Side-chain edits in a minibinder against a CGNR zinc finger protein

The target is a zinc finger CGNR domain-containing protein from Actinomycetes.

Target sequence: MDLTSYAELAVLLVNSPDRLTGLEGLRALLEDGGHPRQASRLDRDDLAALRELREELVAVFEAAAEGDEREVVDRLNALLRRHPVHPQISDHDGEAWHMHLTEGGRFSDQYIVGAVMGLAAIVTDLGADRLGLCQASPCRRAYLDTSSNRSRRYCSERCASRANVAAYRARKKTGKEKTGL

Starting binder sequence: MKVFTAIITPDTNLKSVLRKAFSKLGVKVSKDVISFLPVYLWTIFLHEEDLESLTLTIIKDDNGNLRIRVKYIDSKGKVRIRILLGSRRKKR

In silico complex, binder last:
């Protein structure tokens, strides 16, 4: 799993509040992600841990959207302190060495470590400004900006299109009123 | 057997050091090693108050097995060692 894939675990959690209202929603999330065995072993402690992580990650993305790089780093460091990593290396395919961040345990522990390490690696490799919240009001979904020119503003093409149409209509409305007949 | 050793501080450009190390050892690593090993080393600095440096040792043995050793002295003066072991999978 590459760097972006781990960081996308954080984006998924931030953007899935409806999946965290109960165990049924969380199990569905895992089943959709191809983890049916882990879905059957979930309990309320896993749910509580992921609900708490989501709140912390929302604060990280909000700090990033405000350009407060120090707060992003401070919050990620706090998460890294609370969730120790015990990595291993392996040669999955006999070709290149890979690093595994966890070796099992609870699903929530694996998820938290992956998400937090993924975000930390994005911030250290690429910068805190890679974490964003959608600018197509009223959408505030989290996203990762992987563009070379740091130009992403929206969580999806749908939101980008919606914002562009709204801006066009606002200019046309203003132009109509200005000409006043 | 090939060995690479470096002293790591919080200010070290860890990606540069790691790329040099793996190149000198003739070891192929995926991007996840280059991205996550620095973050892991940083967590050691986060957990150990007043830690100024650690010693990183990367060893490739004659069978192609990989050992990554991290050594430091904690705030109580005790030597701490963390080891990541990689063994080539045996084919039958």
């Amino acid at each position: 799993m590459d760097l972006t894939s781990y960081a996308e675990l954080a984006v998924l959690l931030v953007n899935s509040p409806d999946r965290l209202t109960g165990l049924e929603g969380l199990r569905a999330l895992l089943e959709d992600g191809g983890h049916p065995r882990q879905a059957s072993r979930l309990d309320r402690d896993d749910l509580a841990a992921l609900r708490e992580l989501r709140e912390e990650l929302v604060a990280v993305f909000e700090a990033a959207a405000e350009g407060d790089e120090r707060e992003v780093v401070d919050r990620l460091n706090a998460l890294l302190r609370r969730h120790p990593v015990h990595p291993q290396i392996s040669d999955h395919d006999g070709e290149a060495w890979h690093m595994h961040l966890t070796e099992g345990g609870r699903f929530s522990d694996q998820y938290i470590v992956g998400a937090v390490m993924g975000l930390a690696a994005i911030v250290t490799d690429l910068g805190a400004d890679r974490l964003g919240l959608c600018q197509a009001s009223p959408c505030r979904r989290a996203y990762l900006d992987t563009s070379s020119n740091r130009s992403r503003r929206y969580c999806s093409e749908r939101c980008a299109s919606r914002a562009n149409v709204a801006a066009y209509r606002a200019r046309k409305k203003t132009g109509k009123e200005k000409t006043g007949l | 057997m090939k060995v690479f050793t470096a002293i790591i501080t919080p200010d070290t450009n860890l990606k540069s050091v790691l790329r040099k190390a793996f190149s000198k050892l003739g070891v192929k690593v995926s991007k996840d090693v280059i991205s996550f090993l620095p973050v892991y080393l940083w967590t050691i600095f986060l957990h150990e108050e007043d830690l100024e440096s650690l010693t990183l040792t990367i060893i490739k043995d004659d069978n192609g097995n990989l050992r990554i050793r991290v050594k430091y002295i904690d705030s109580k003066g005790k030597v701490r060692i963390r080891i990541l072991l990689g063994s080539r999978r045996k084919k039958r």

All structures and outcomes described here are computed from models of the binding interface, and none is measured.

The first step places glutamine at binder Leu37, and predicted binding is far weaker than for the parent, the best design so far. Leu37, in the binder's second helix, rests against target Met99. The edited binder cannot be placed reliably, so its contacts are unknown, but a polar amide is plausibly a poor partner for methionine.

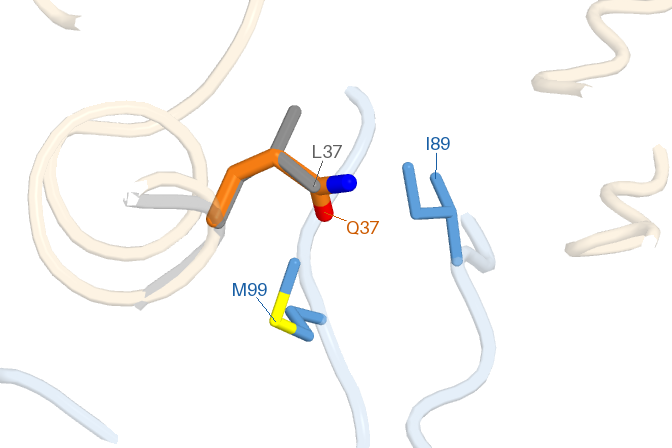
Glutamine in place of binder Leu37 near target Ile89 and Met99, with the old side chain gray, the new one orange and target residues blue. Only one of the repeated predictions is pictured each time, with dashes for its possible hydrogen bonds; the text goes by what most predictions agree on, which may be fewer bonds.

With arginine in place of binder Leu46, the binding outlook is strongly negative. The leucine, further along the same helix, lies against target Asn77, Leu80 and Arg81, whereas arginine keeps only Asn77. Binder Phe36, Tyr40 and Thr43 each lose a contact too. A long, charged side chain near target Arg81 may unsettle the whole helix.

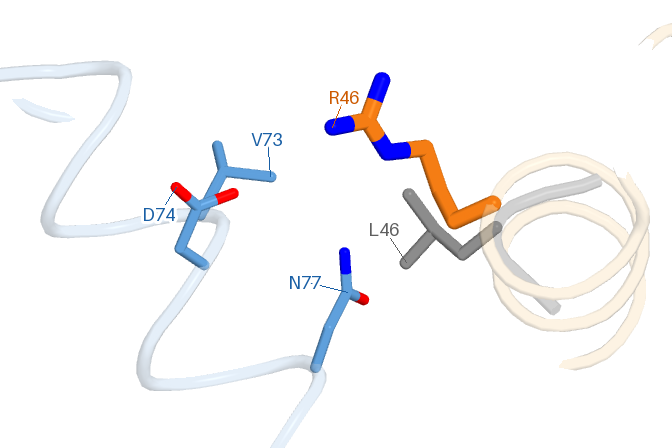
Arginine in place of binder Leu46, with the old binder overlaid on the new pose, near target Val73, Asp74 and Asn77.

Leucine in place of binder Trp42 worsens predicted binding. This helical tryptophan forms a hydrogen bond with target Asn77, while leucine finds no lasting contact. It probably lacks both the reach of the indole ring and its hydrogen-bond donor.

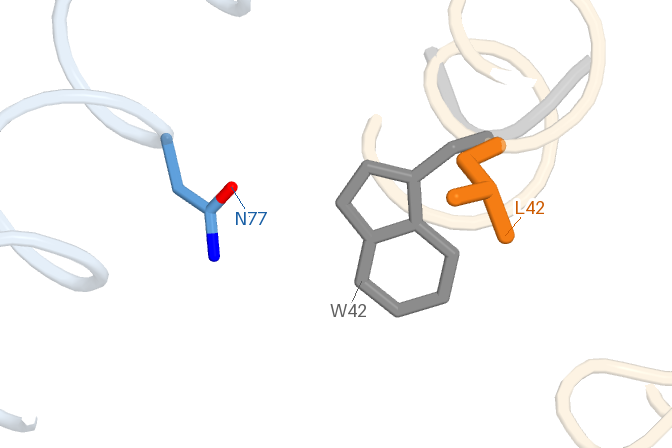
Leucine in place of binder Trp42, beside target Asn77.

The next step puts tyrosine in place of binder Val39, isoleucine in place of Gly64 and tryptophan in place of Leu66. Against the parent, the model binds far more weakly. Val39 fits against Met117, Ala120 and Ala121 on a target helix. In the binder's third strand, Gly64 grazes target Trp97, and Leu66 meets Ile89 and Trp97. All three replacements are larger, which suggests crowding, but no dependable pose emerges and no single edit can be blamed.

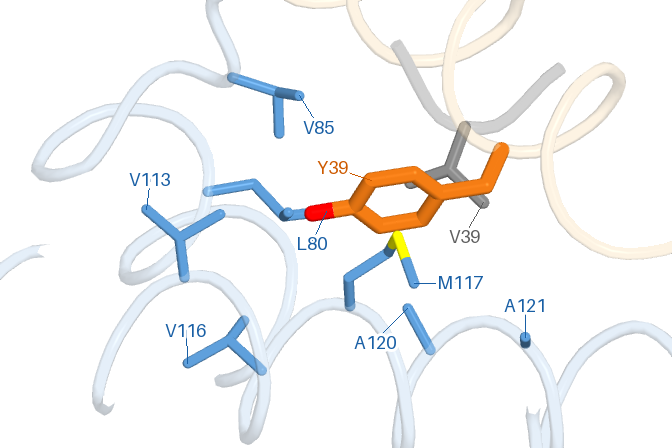
Tyrosine in place of binder Val39, among target residues including Leu80, Met117, Ala120 and Ala121.

For glutamate in place of binder Leu85, the binding outlook is likely positive, and this design becomes the parent. The leucine, in the fourth strand, only brushes target Gln88 and Ile89, and the glutamate only brushes Ile89. These contacts do not explain the gain.

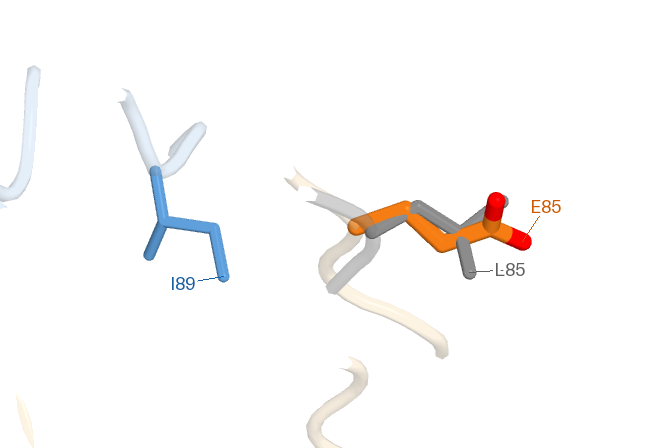
Glutamate in place of binder Leu85, beside target Ile89.

Glutamine in place of binder Arg89 leaves predicted binding steady, and the parent is retained. The arginine, in the loop after the fourth strand, hydrogen-bonds through its backbone to target Asp91, while glutamine makes only marginal contact there. Neither that bond nor this positive charge appears essential.

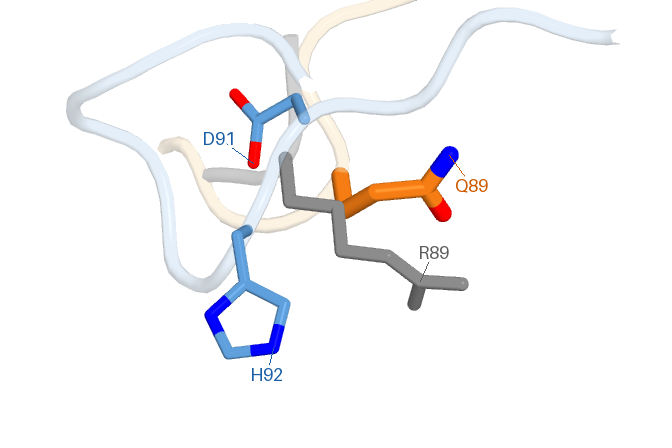
Glutamine in place of binder Arg89, near target Asp91 and His92.

With isoleucine in place of binder Lys15, alanine in place of Val33 and valine in place of Phe36, predicted binding is much weaker than the parent's. In the first helix, Ile15 still meets target Asp125 but cannot form the lysine's salt bridge. In the second, Ala33 scarcely reaches target His98 and Met99, against which the valine sat. Phe36 spans target Leu3, Tyr6, Met99, Leu101, Met117, Gly118 and Ala121, of which Val36 retains Tyr6, Met99 and Met117. Binder Ser30 and Asp32 also lose hydrogen bonds to the target strand. Lost charge pairing and thinner packing could both contribute.

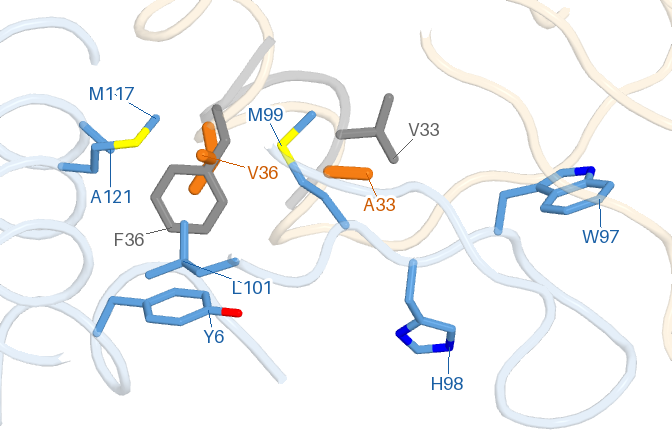
Valine in place of binder Phe36 and alanine in place of Val33, with target residues including Tyr6, His98, Met99 and Met117.

Leucine in place of binder Phe36, together with glutamine in place of His47, has a favorable binding outlook, and both edits are carried forward. Leu36 covers less than the ring did but holds target Tyr6, Met99, Leu101 and Met117. Further along the helix, His47 hydrogen-bonds to the backbone of target Arg81 and lies against Arg81 and Pro84, whereas Gln47 bonds to the backbone of Leu80. Binder Arg89 loses its backbone bond to target Asp91. The gain cannot be assigned to either edit, but position 36 evidently need not be aromatic.

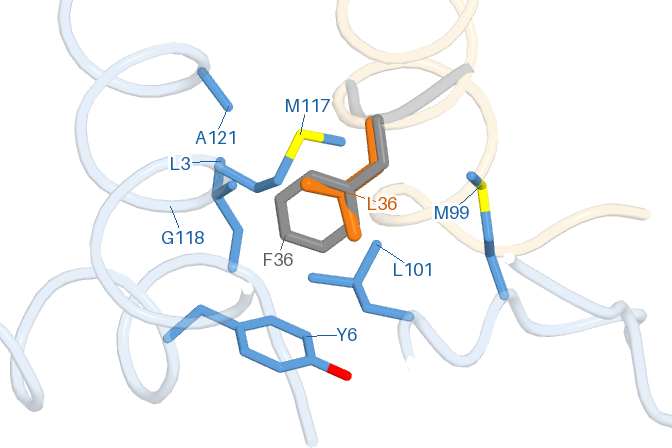
Leucine in place of binder Phe36, among target residues including Tyr6, Met99, Leu101 and Met117.

Predicted binding holds steady with asparagine in place of binder Arg92, and the edit is not kept. Neither side chain makes a persistent target contact from this terminal position. Elsewhere, binder Arg89 regains its bond to target Asp91, while binder Asp32 loses its bond to the Met99 backbone and Leu36 its contact with Leu101, with no evident net effect.

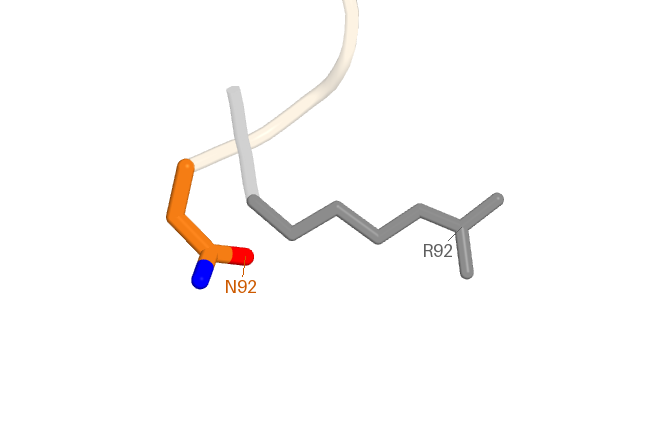
Asparagine in place of binder Arg92, with no target residue close enough to be drawn.

Another step combines leucine in place of binder Tyr40, phenylalanine in place of Leu66 and valine in place of Ile68. The model binds far more weakly than the parent and gives no trustworthy pose. Tyr40 reaches from the second helix to target Val85, Pro87 and Met99, while Leu66 and Ile68 both meet target Ile89 from the third strand. Redistributing bulk may spoil this hydrophobic fit. Both designs with an aromatic residue at position 66 fare badly, although neither isolates it.

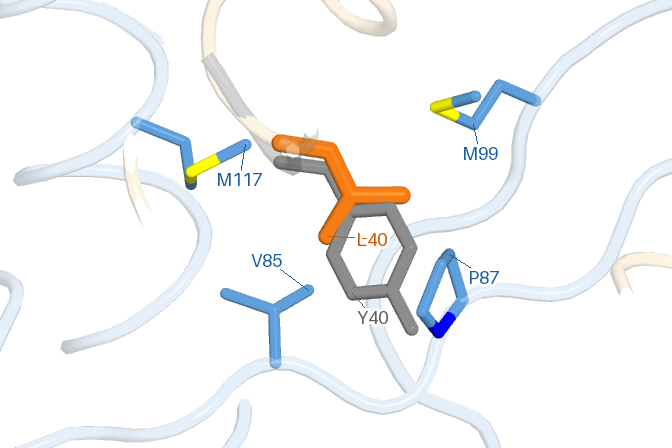
Leucine in place of binder Tyr40, with target Val85, Pro87, Met99 and Met117.

With serine in place of binder Glu85 and lysine in place of Arg88, the binding outlook is likely neutral, and the parent stands. In this parent Glu85 makes a backbone hydrogen bond to target Gln88, which serine preserves. Lys88, in the following loop, keeps the arginine's salt bridge to target Asp91 and its contact with Trp97, but loses a bond to the Gly94 backbone. Binder Arg89 gains contacts with target Asp91 and His92. Conserved charge and backbone bonding may account for the tolerance.

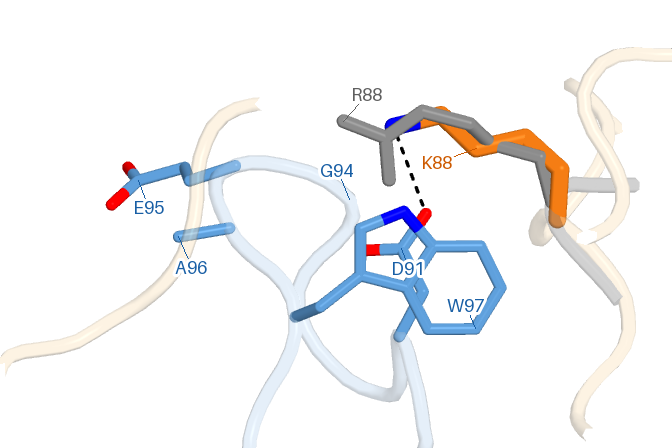
Lysine in place of binder Arg88, with target residues including Asp91, Gly94 and Trp97.

Isoleucine in place of binder Leu14, methionine in place of Val33 and lysine in place of Ser87 together improve predicted binding, giving a new parent. Position 14, in the first helix, stays clear of the target, and loop position 87 only skims target Asp91 and Trp97, before and after. Met33 keeps the valine's contacts with target His98 and Met99 and extends to Ile89 and Trp97. Binder Asp32 gains target Asp2 and binder Arg89 gains Asp91, while Asp32 loses its bond to the Met99 backbone and Ile68 leaves Ile89. The reach of the flexible methionine is a plausible source of the gain, though it is not tested alone.

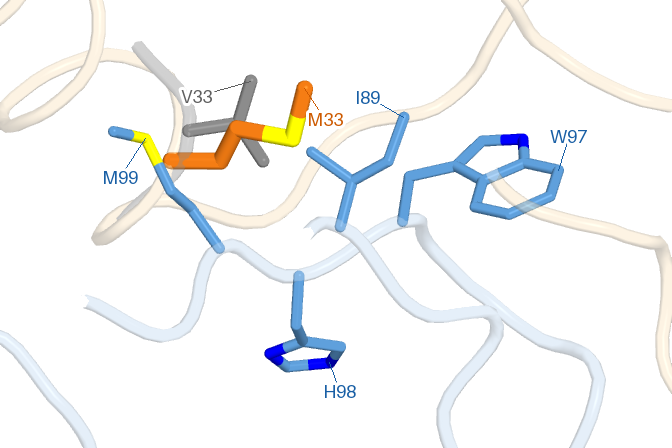
Methionine in place of binder Val33, with target Ile89, Trp97, His98 and Met99.

Glycine in place of binder Ala21 and methionine in place of Leu84 give predicted binding equivalent to the parent's, and neither is kept. Position 21, in the first helix, has no stable target contact in either form. Met84 lies against target Pro87 and Ile89 from the fourth strand just as leucine does, so a flexible hydrophobic residue of similar size seems to serve equally well.

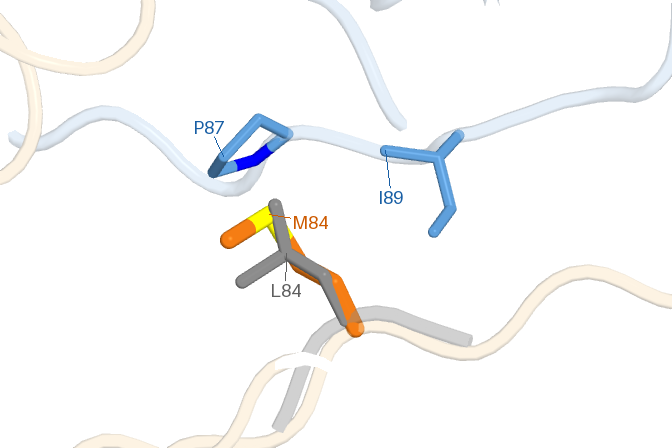
Methionine in place of binder Leu84, beside target Pro87 and Ile89.

For glycine in place of binder Val39, glutamate in place of Lys78 and leucine in place of Arg88, the binding outlook is likely negative. Gly39 gives up the valine's close fit against target Leu80, Met117, Ala120 and Ala121, and glycine also tends to destabilize helices. Leu88 still meets target Asp91 and Trp97 but forms no salt bridge, while position 78, in the fourth strand, remains out of contact. Binder Lys15 also loses its salt bridge to target Asp125. New contacts from binder Val27 and Trp42 apparently do not compensate for these combined losses.

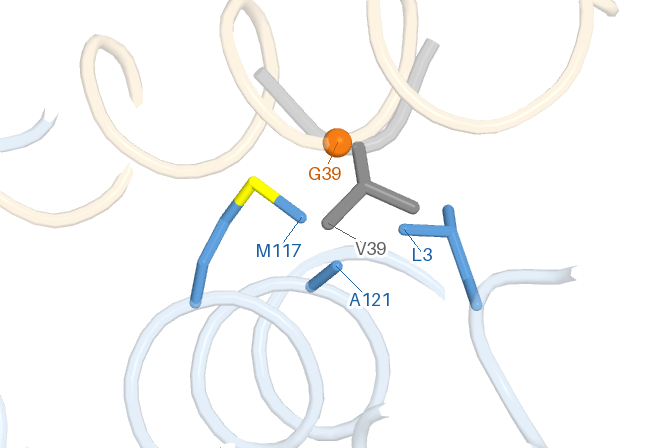
Glycine in place of binder Val39, with the old binder overlaid on the new pose, near target Leu3, Met117 and Ala121.

With phenylalanine in place of binder Leu84 and lysine in place of Arg88, predicted binding worsens. Phe84 still meets target Pro87 and Ile89, and Lys88 keeps the Asp91 salt bridge but leaves Trp97. Binder Val27 gains contact with target Trp97, while binder Asp32 and Arg89 lose their packing against Asp2 and Asp91, respectively. The earlier tolerance of lysine casts suspicion on the rigid ring, but that step had a different parent and accompanying edit, so the cause remains uncertain.

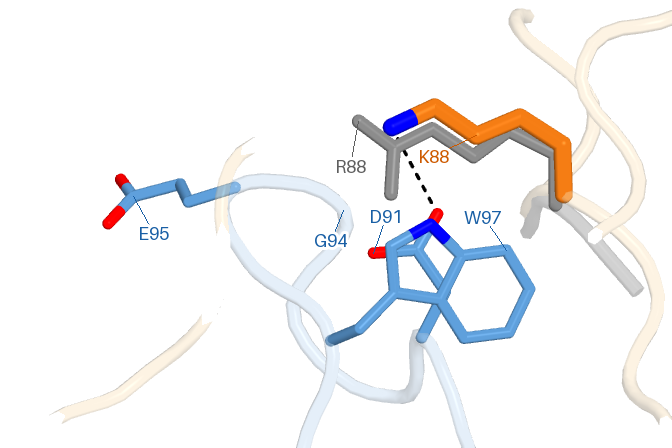
Lysine in place of binder Arg88, with target Asp91, Gly94, Glu95 and Trp97.

The best design overall carries Ile14, Met33, Leu36, Gln47, Glu85 and Lys87. Its interface is modelled with confidence, and it is predicted to bind far better than the starting binder.

Final binder sequence: MKVFTAIITPDTNIKSVLRKAFSKLGVKVSKDMISLLPVYLWTIFLQEEDLESLTLTIIKDDNGNLRIRVKYIDSKGKVRIRILEGKRRKKR

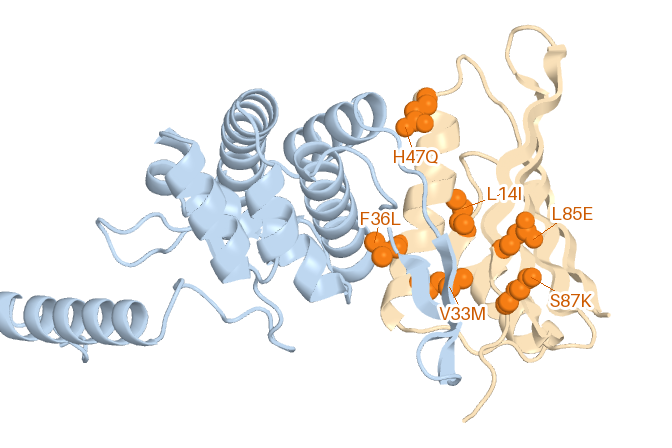
The final complex, with the target pale blue, the binder pale orange and side chains that differ from the start shown as orange spheres.

Against this target, the predictions favor a binder helix with a closely fitted hydrophobic face: methionine at 33 reaching target Ile89 and Trp97, leucines at 36 and 37 against Met99, valine at 39 against Met117, Ala120 and Ala121, tyrosine at 40 over Pro87, and leucine at 46 beside Leu80. Flexible aliphatic residues at binder positions 66 and 84 complete the cover of target Ile89. Around this core, the favored design has hydrogen bonds from binder Lys28 and Ser30 to the backbone of target Trp97, from Trp42 to Asn77 and from Gln47 to the backbone of Leu80, with positive side chains at 15 and 88 pairing with target Asp125 and Asp91.

The predictions disfavor glutamine at binder position 37, arginine at 46 and leucine at 42. On the less certain evidence of combined edits, they also argue against aromatic rings at 39, 66 and 84, very small side chains at 33 and 39, valine at 36, and loss of either salt bridge.